Client: My target is a polymerase nucleotidyl transferase domain-containing protein from Synechococcales, possibly just one domain of it: MPVRSLTQSVLRWPQPEPVLQEVRAWADEQRRLRPSLRRVGLFGSYGRGTASVGSDLDLLLIDEAADGPQHQRLCSWPLERLPLSCDALVLTPAELEQLFGGSSRMAQELKTDLLWLN

The starting nanobody is: EVQLVESGGGVVQPGGSLRLSCAASGFTVSSYVMSWVRQAPGKGPEWVSSIFPDDSDTYYADSVKGRFTISRDNSKNTLYLQMNSLRPEDTALYYCARERSSDNGIPRKSSQGTLVTVSS

Folding the sequences together gives this model.
């Protein structure tokens, strides 16, 4: 019996372009369903254009209605419908301005990596 | 050929106003996120403001909010920054940028910059 290798699983990892198309479709649908969602962006390896086997999605959601701590904000978005494991940051427009206008490491990373989908 | 050419910089007294312009060619300004960035002598780049396509949402750094206004004129394919109530700490090289877009892997493109000096 031939042993199935980890290489076969790795070779079937989805290509970045179809993943990006699915993420855009998800974002467009969420914006239609919840008009408070103003913008969706990608950061991390997908934002930089360096996504490879094993890369997760990192999303930035700009939601006018966002309130409370991040874990409460995240629970209301159907991130499990995305094609890969996804981390997300949900900010109000004011919080985005504070982040972009600041000098934190996250702010610097986003200014470098961020790719707006809309 | 994609070009961004800015103008309107100069020397102004504190409390004064200037209007920066950024004329674009080779692409349509209203189709991209456009930004103004400034860099003071000896410091790194500082984001100032952005305007988004379609619905024209605008965002501002806290340091300029209420004093600066980003806008665009689609008929002239030109981005603007109206700067009011200028302060010495606004002294910097100002440049405009077309931000990255996922469509066709469009890279960020920046202008060369125009110097704004606020001093008495």
């Amino acid at each position: 019996m031939p042993v199935r290798s980890l290489t076969q699983s790795v070779l079937r990892w989805p290509q970045p372009e179809p993943v990006l198309q699915e993420v855009r479709a998800w974002a467009d649908e969420q914006r239609r369903l919840r008009p408070s969602l103003r913008r969706v962006g990608l950061f991390g390896s997908y934002g930089r254009g360096t996504a490879s086997v094993g890369s997760d999605l990192d999303l930035l959601l700009i939601d006018e209605a966002a309130d409370g701590p991040q874990h409460q904000r995240l629970c209301s978005w159907p991130l499990e419908r995305l094609p890969l494991s996804c981390d997300a940051l949900v900010l109000t427009p004011a919080e985005l301005e504070q982040l972009f206008g600041g000098s934190s490491r996250m702010a610097q990373e986003l200014k470098t990596d961020l790719l707006w989908l809309n | 050929e994609v070009q961004l050419v800015e103008s309107g910089g100069g020397v102004v007294q504190p409390g004064g106003s200037l209007r920066l312009s950024c004329a674009a060619s080779g692409f349509t300004v209203s189709s991209y996120v456009m930004s103004w960035v400034r860099q003071a002598p000896g410091k790194g780049p500082e984001w100032v403001s952005s305007i988004f396509p379609d619905d024209s949402d605008t965002y501002y750094a806290d340091s300029v909010k209420g004093r600066f206004t980003i806008s665009r004129d689609n008929s002239k394919n030109t981005l603007y920054l109206q700067m009011n109530s200028l302060r010495p700490e606004d002294t910097a090289l100002y440049y405009c940028a077309r931000e990255r877009s996922s469509d066709n892997g469009i890279p960020r493109k920046s202008s060369q910059g125009t110097l704004v000096t606020v001093s008495s």

Where does it sit?

Consultant: It spans helices, strands and the target's C-terminal loop. Numbering each chain sequentially, binder D55 and D57 form salt bridges with target R38 and R39, while binder V33 and F52 rest against target W116. Binder W47, Y59, Y60 and K65 meet the helix around target E97, and binder R100 and S102 lie against target L115. The structures, like every verdict on whether a swap strengthens, weakens or preserves binding, are computed rather than measured.

Client: What does D57->E do to the starting design?

Consultant: It is expected to hurt. Aspartate pairs with target R38 and R39, whereas the glutamate variant cannot be placed reliably. Keeping the charge is apparently not enough in this design.

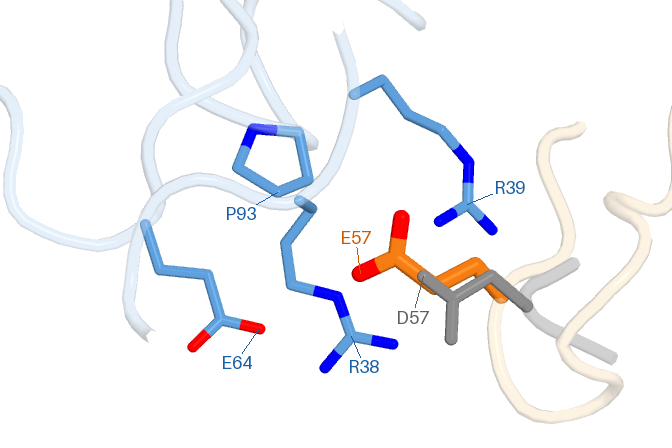
D57->E near target R38, R39, E64 and P93, with the old side chain gray, the new one orange and target residues blue. Here and below, any dashes link polar atoms that lie close in one sampled model; the text goes by what most predictions agree on, which may be fewer bonds.

Client: And D57->G?

Consultant: That is also expected to hurt. Glycine has no carboxylate to offer the two target arginines, which may be why no dependable binding mode emerges.

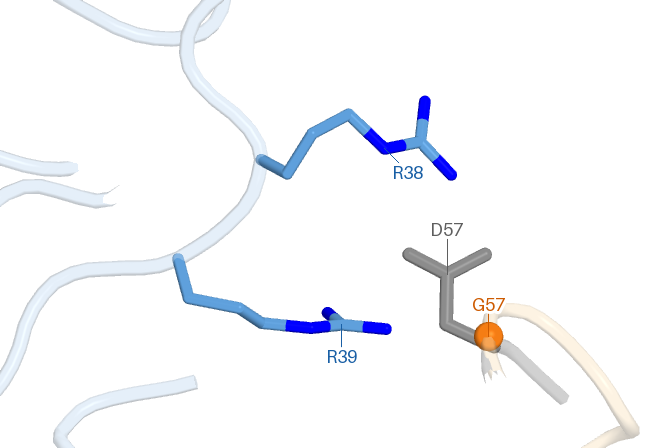
D57->G laid onto the earlier design's pose, beside target R38 and R39.

Client: How about V33->I + Y59->K + S101->D?

Consultant: Together they are expected to hurt. Originally V33 touches target W116, Y59 covers target P93, L96 and E97, and S101 grazes target L115. The variant's placement is uncertain, and no single swap can be blamed.

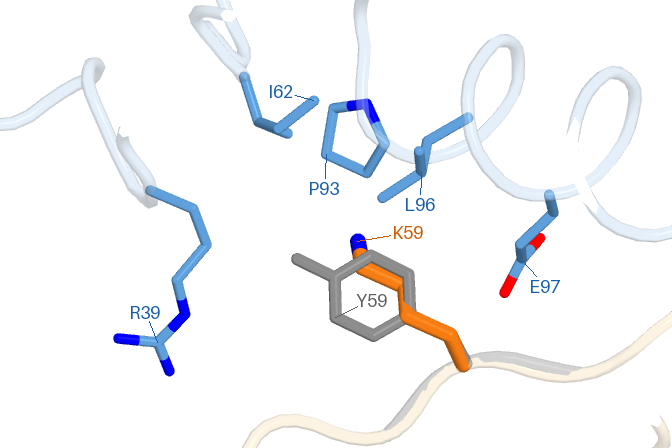
Y59->K laid onto the earlier pose, near target P93, L96 and E97.

Client: What about F52->N + P53->R + S101->T?

Consultant: I expect this set to hurt. F52 lies against target R39 and W116, while P53 and S101 only brush the target. No clear complex emerges afterward. Losing the aromatic ring could matter, though that swap is not isolated.

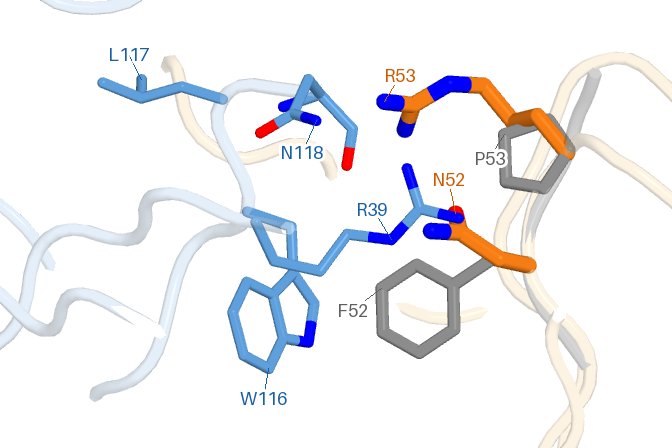
F52->N + P53->R laid onto the earlier pose, near target R39, W116, L117 and N118.

Client: V33->Y alone?

Consultant: It is expected to hurt. Valine sits against target W116, and with tyrosine the binder has no settled position. Perhaps that space is too small for a ring.

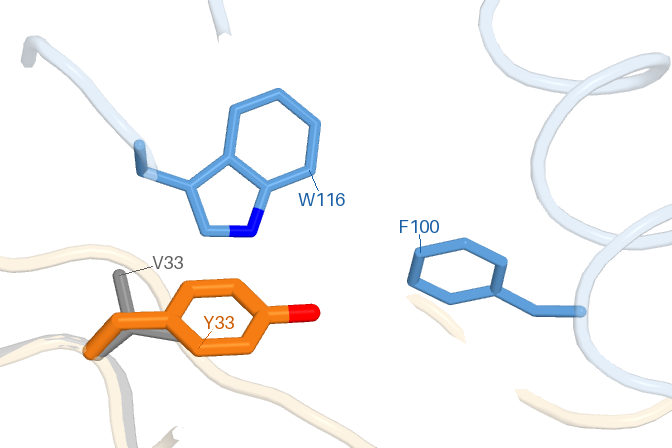
V33->Y laid onto the earlier pose, with target F100 and W116.

Client: And V33->F + D55->G + S102->I?

Consultant: This combination is expected to hurt. It enlarges the side chain beside target W116, deletes an acid paired with target R38 and R39, and removes a hydroxyl bonded to target R24. Any of these might explain why its placement is unreliable.

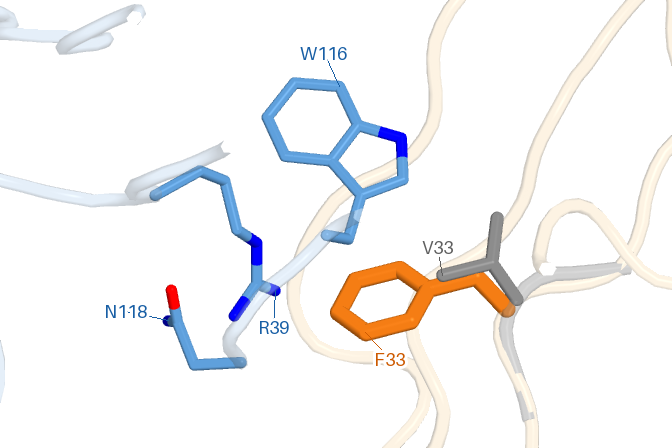
V33->F laid onto the earlier pose, with target R39, W116 and N118.

Client: What happens with S102->L?

Consultant: It is expected to help, and becomes the running best. Serine hydrogen-bonds to target R24 and touches target L115. Leucine gives up those bonds but nestles among target L20, R24, L115 and L117. Covering this largely nonpolar patch plausibly outweighs the loss, even though binder R100 stops touching target L115.

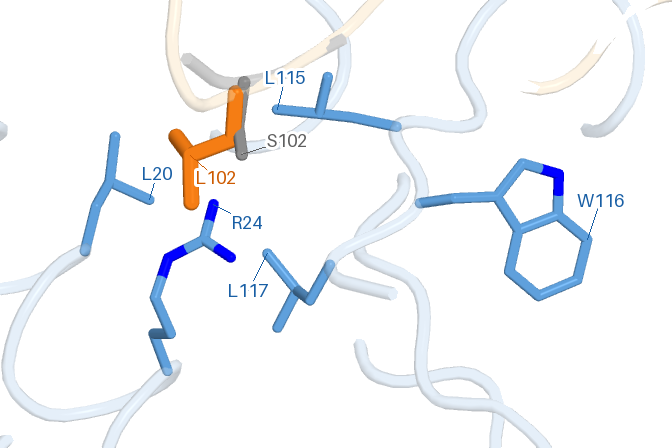
S102->L among target L20, R24, L115, W116 and L117.

Client: With that leucine in place, what does S101->N do?

Consultant: The swap is expected to hurt. Serine only skims target L115, yet the asparagine variant lacks a trustworthy fit. So light a contact does not explain the result.

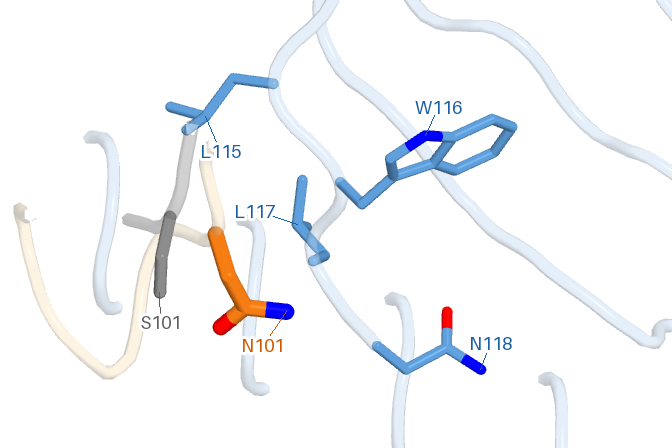
S101->N beside target L115, W116, L117 and N118.

Client: And P53->S?

Consultant: Predicted binding is about unchanged. Proline hardly reaches target N118 and serine makes no lasting contact, so little seems at stake. The running best keeps proline.

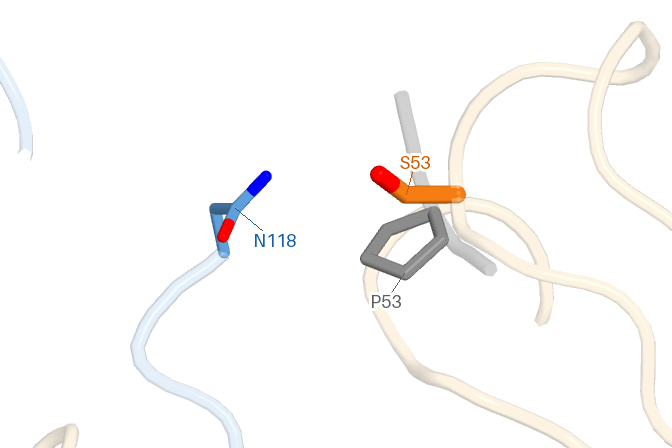
P53->S near target N118.

Client: How does R100->K + L102->Y + D103->N fare?

Consultant: It is expected to hurt badly. In the running best, R100 hydrogen-bonds to the backbone of target G47 and D113, L102 fills the nonpolar patch, and D103 pairs with target R24. With all three altered, the arrangement is unresolved and their effects cannot be separated.

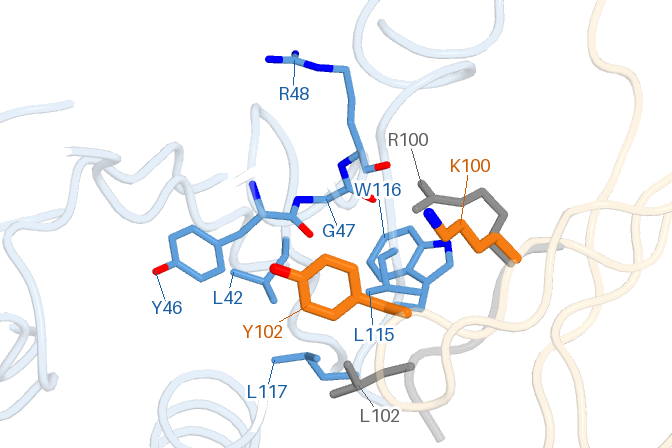
R100->K + L102->Y laid onto the earlier pose, near target G47, R48, L115 and L117.

Client: What about D57->E now that L102 is present?

Consultant: Here it is expected to hurt greatly. Aspartate bridges to target R38, and the glutamate variant again has no convincing placement. Its extra methylene may be awkward in this setting.

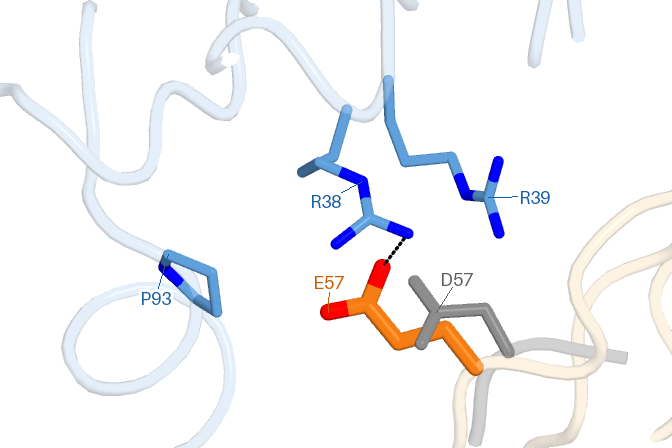
D57->E with target R38, R39 and P93.

Client: And I106->G?

Consultant: This is expected to help, so G106 joins L102 in the running best. Neither isoleucine nor glycine touches the target consistently. Elsewhere, binder R100 regains target L115 and adds a backbone hydrogen bond with target W116, which binder S101 now touches too. Glycine may let the loop settle more closely.

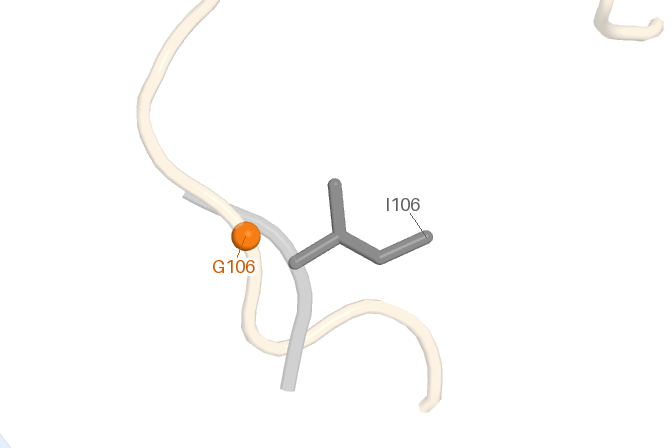
I106->G, with no target residue close enough to draw.

Client: What of P53->Y + Y59->M + L102->E?

Consultant: They are expected to hurt severely, leaving no credible binding mode. P53 is peripheral, but Y59 covers the target helix and L102 contacts target L20, R24 and L117. A charge among those leucines could be costly, although the other swaps may contribute.

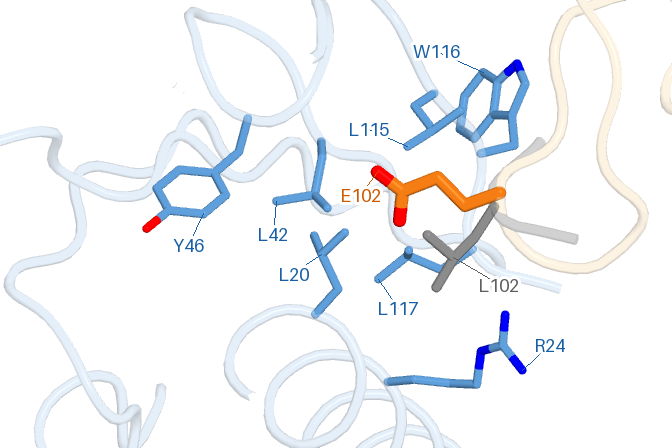
L102->E laid onto the earlier pose, near target L20, R24, W116 and L117.

Client: D54->E?

Consultant: It is expected to help and is carried forward. The salt bridge moves from target R39 to target R31, while binder S101 loses contact with target W116. The longer acid may benefit from reaching its own arginine, since binder D55 and D57 already sit near target R39.

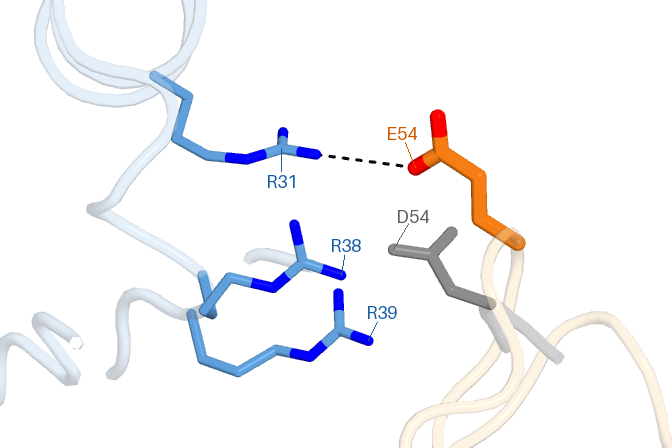
D54->E with target R31, R38 and R39.

Client: How about D103->W?

Consultant: That one is expected to hurt. Tryptophan trades the salt bridge to target R24 for packing against target R24 and L117, plus a hydrogen bond to the latter's backbone. Meanwhile binder R100 loses its backbone bond with target W116, and binder L102 loses target R24. The new contacts seem not to repay those losses.

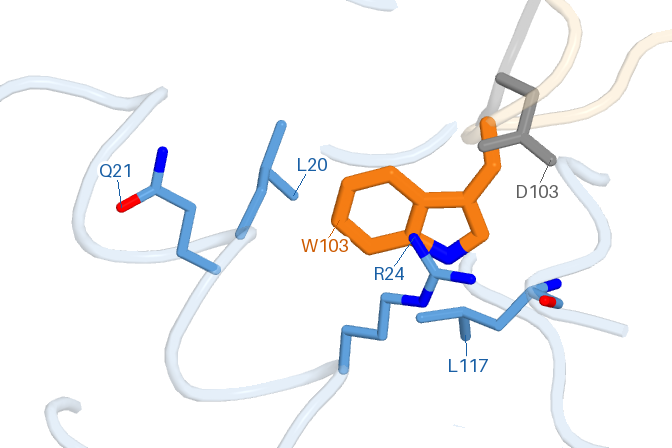
D103->W near target L20, Q21, R24 and L117.

Client: And F52->Q + Y59->R + L102->M?

Consultant: I expect them to hurt a great deal. They replace the ring against target R39 and W116, the ring on the target helix, and the leucine in the nonpolar patch. The resulting complex is too uncertain to read, but the combined loss of packing is a plausible cause.

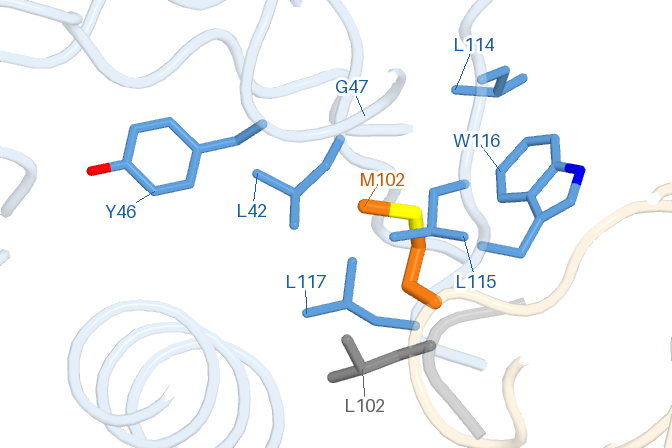
L102->M laid onto the earlier pose, near target L114, L115, W116 and L117.

Client: What does Y59->L do alone?

Consultant: It is expected to hurt sharply. Leucine touches target P93, L96 and E97 just as tyrosine does, so the contacts do not explain the drop. A broad, flat ring may simply cover that surface better.

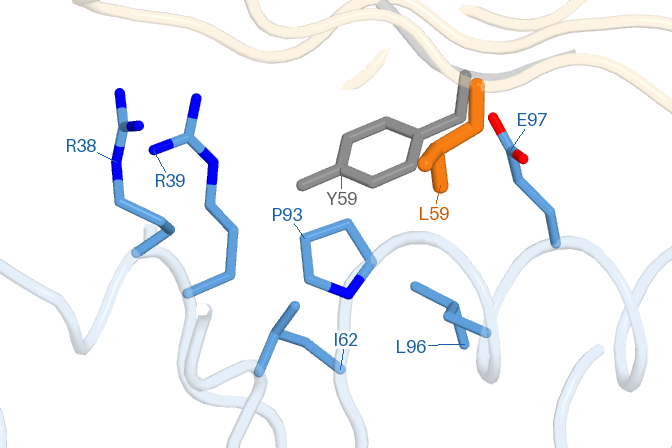
Y59->L near target I62, P93, L96 and E97.

Client: And D57->E + L102->I + P107->E?

Consultant: This variant is expected to help, and becomes the running best. E57 keeps the bridges to target R38 and R39, though it approaches the like-charged target E64. I102 retains leucine's packing against target L20, R24 and L117 and its backbone bond with target W116. Position 107 has no stable contact before or after, and binder W47 loses target E97. These contacts do not account for the gain, and no swap earns individual credit. Since D57->E alone is expected to hurt, its effect seems to depend on context.

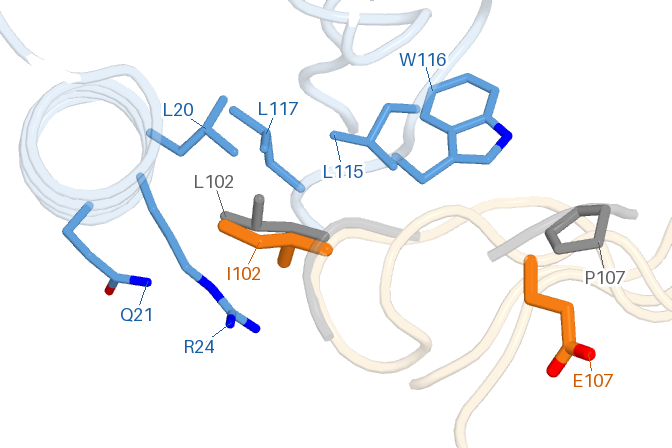
L102->I + P107->E, with target L20, R24, W116 and L117.

Client: Which design ranks highest overall?

Consultant: The one carrying D54->E + D57->E + S102->I + I106->G + P107->E relative to the start. Its predicted binding is far better, and its interface is modelled with confidence: EVQLVESGGGVVQPGGSLRLSCAASGFTVSSYVMSWVRQAPGKGPEWVSSIFPEDSETYYADSVKGRFTISRDNSKNTLYLQMNSLRPEDTALYYCARERSIDNGGERKSSQGTLVTVSS

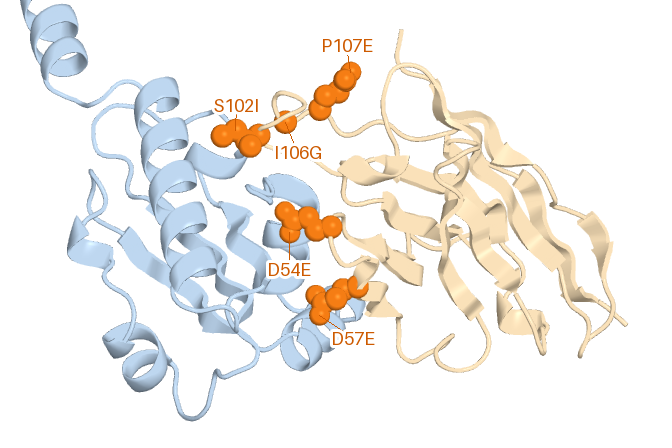
The whole final complex, with the target pale blue, the binder pale orange and side chains that differ from the start as orange spheres.

Client: So what does this target want from a binder?

Consultant: The predictions favor acids facing its arginines: binder 54 at target R31, binder 55 and 57 at target R38 and R39, and binder 103 at target R24. They favor leucine or isoleucine at binder 102, against target L20 and L117. Compact V33 and aromatic F52 cover target W116, while Y59 covers target P93, L96 and E97, with binder W47, Y60, D62 and K65 supporting that helix contact. Binder R100 hydrogen-bonds to the target backbone, apparently aided by glycine at binder 106.

They argue against a ring at binder 33, glycine at 57, leucine at 59, asparagine at 101 and tryptophan at 103, and generally against replacing several packing residues at once. Even the conservative D57->E needs caution, since it is favored only alongside other swaps.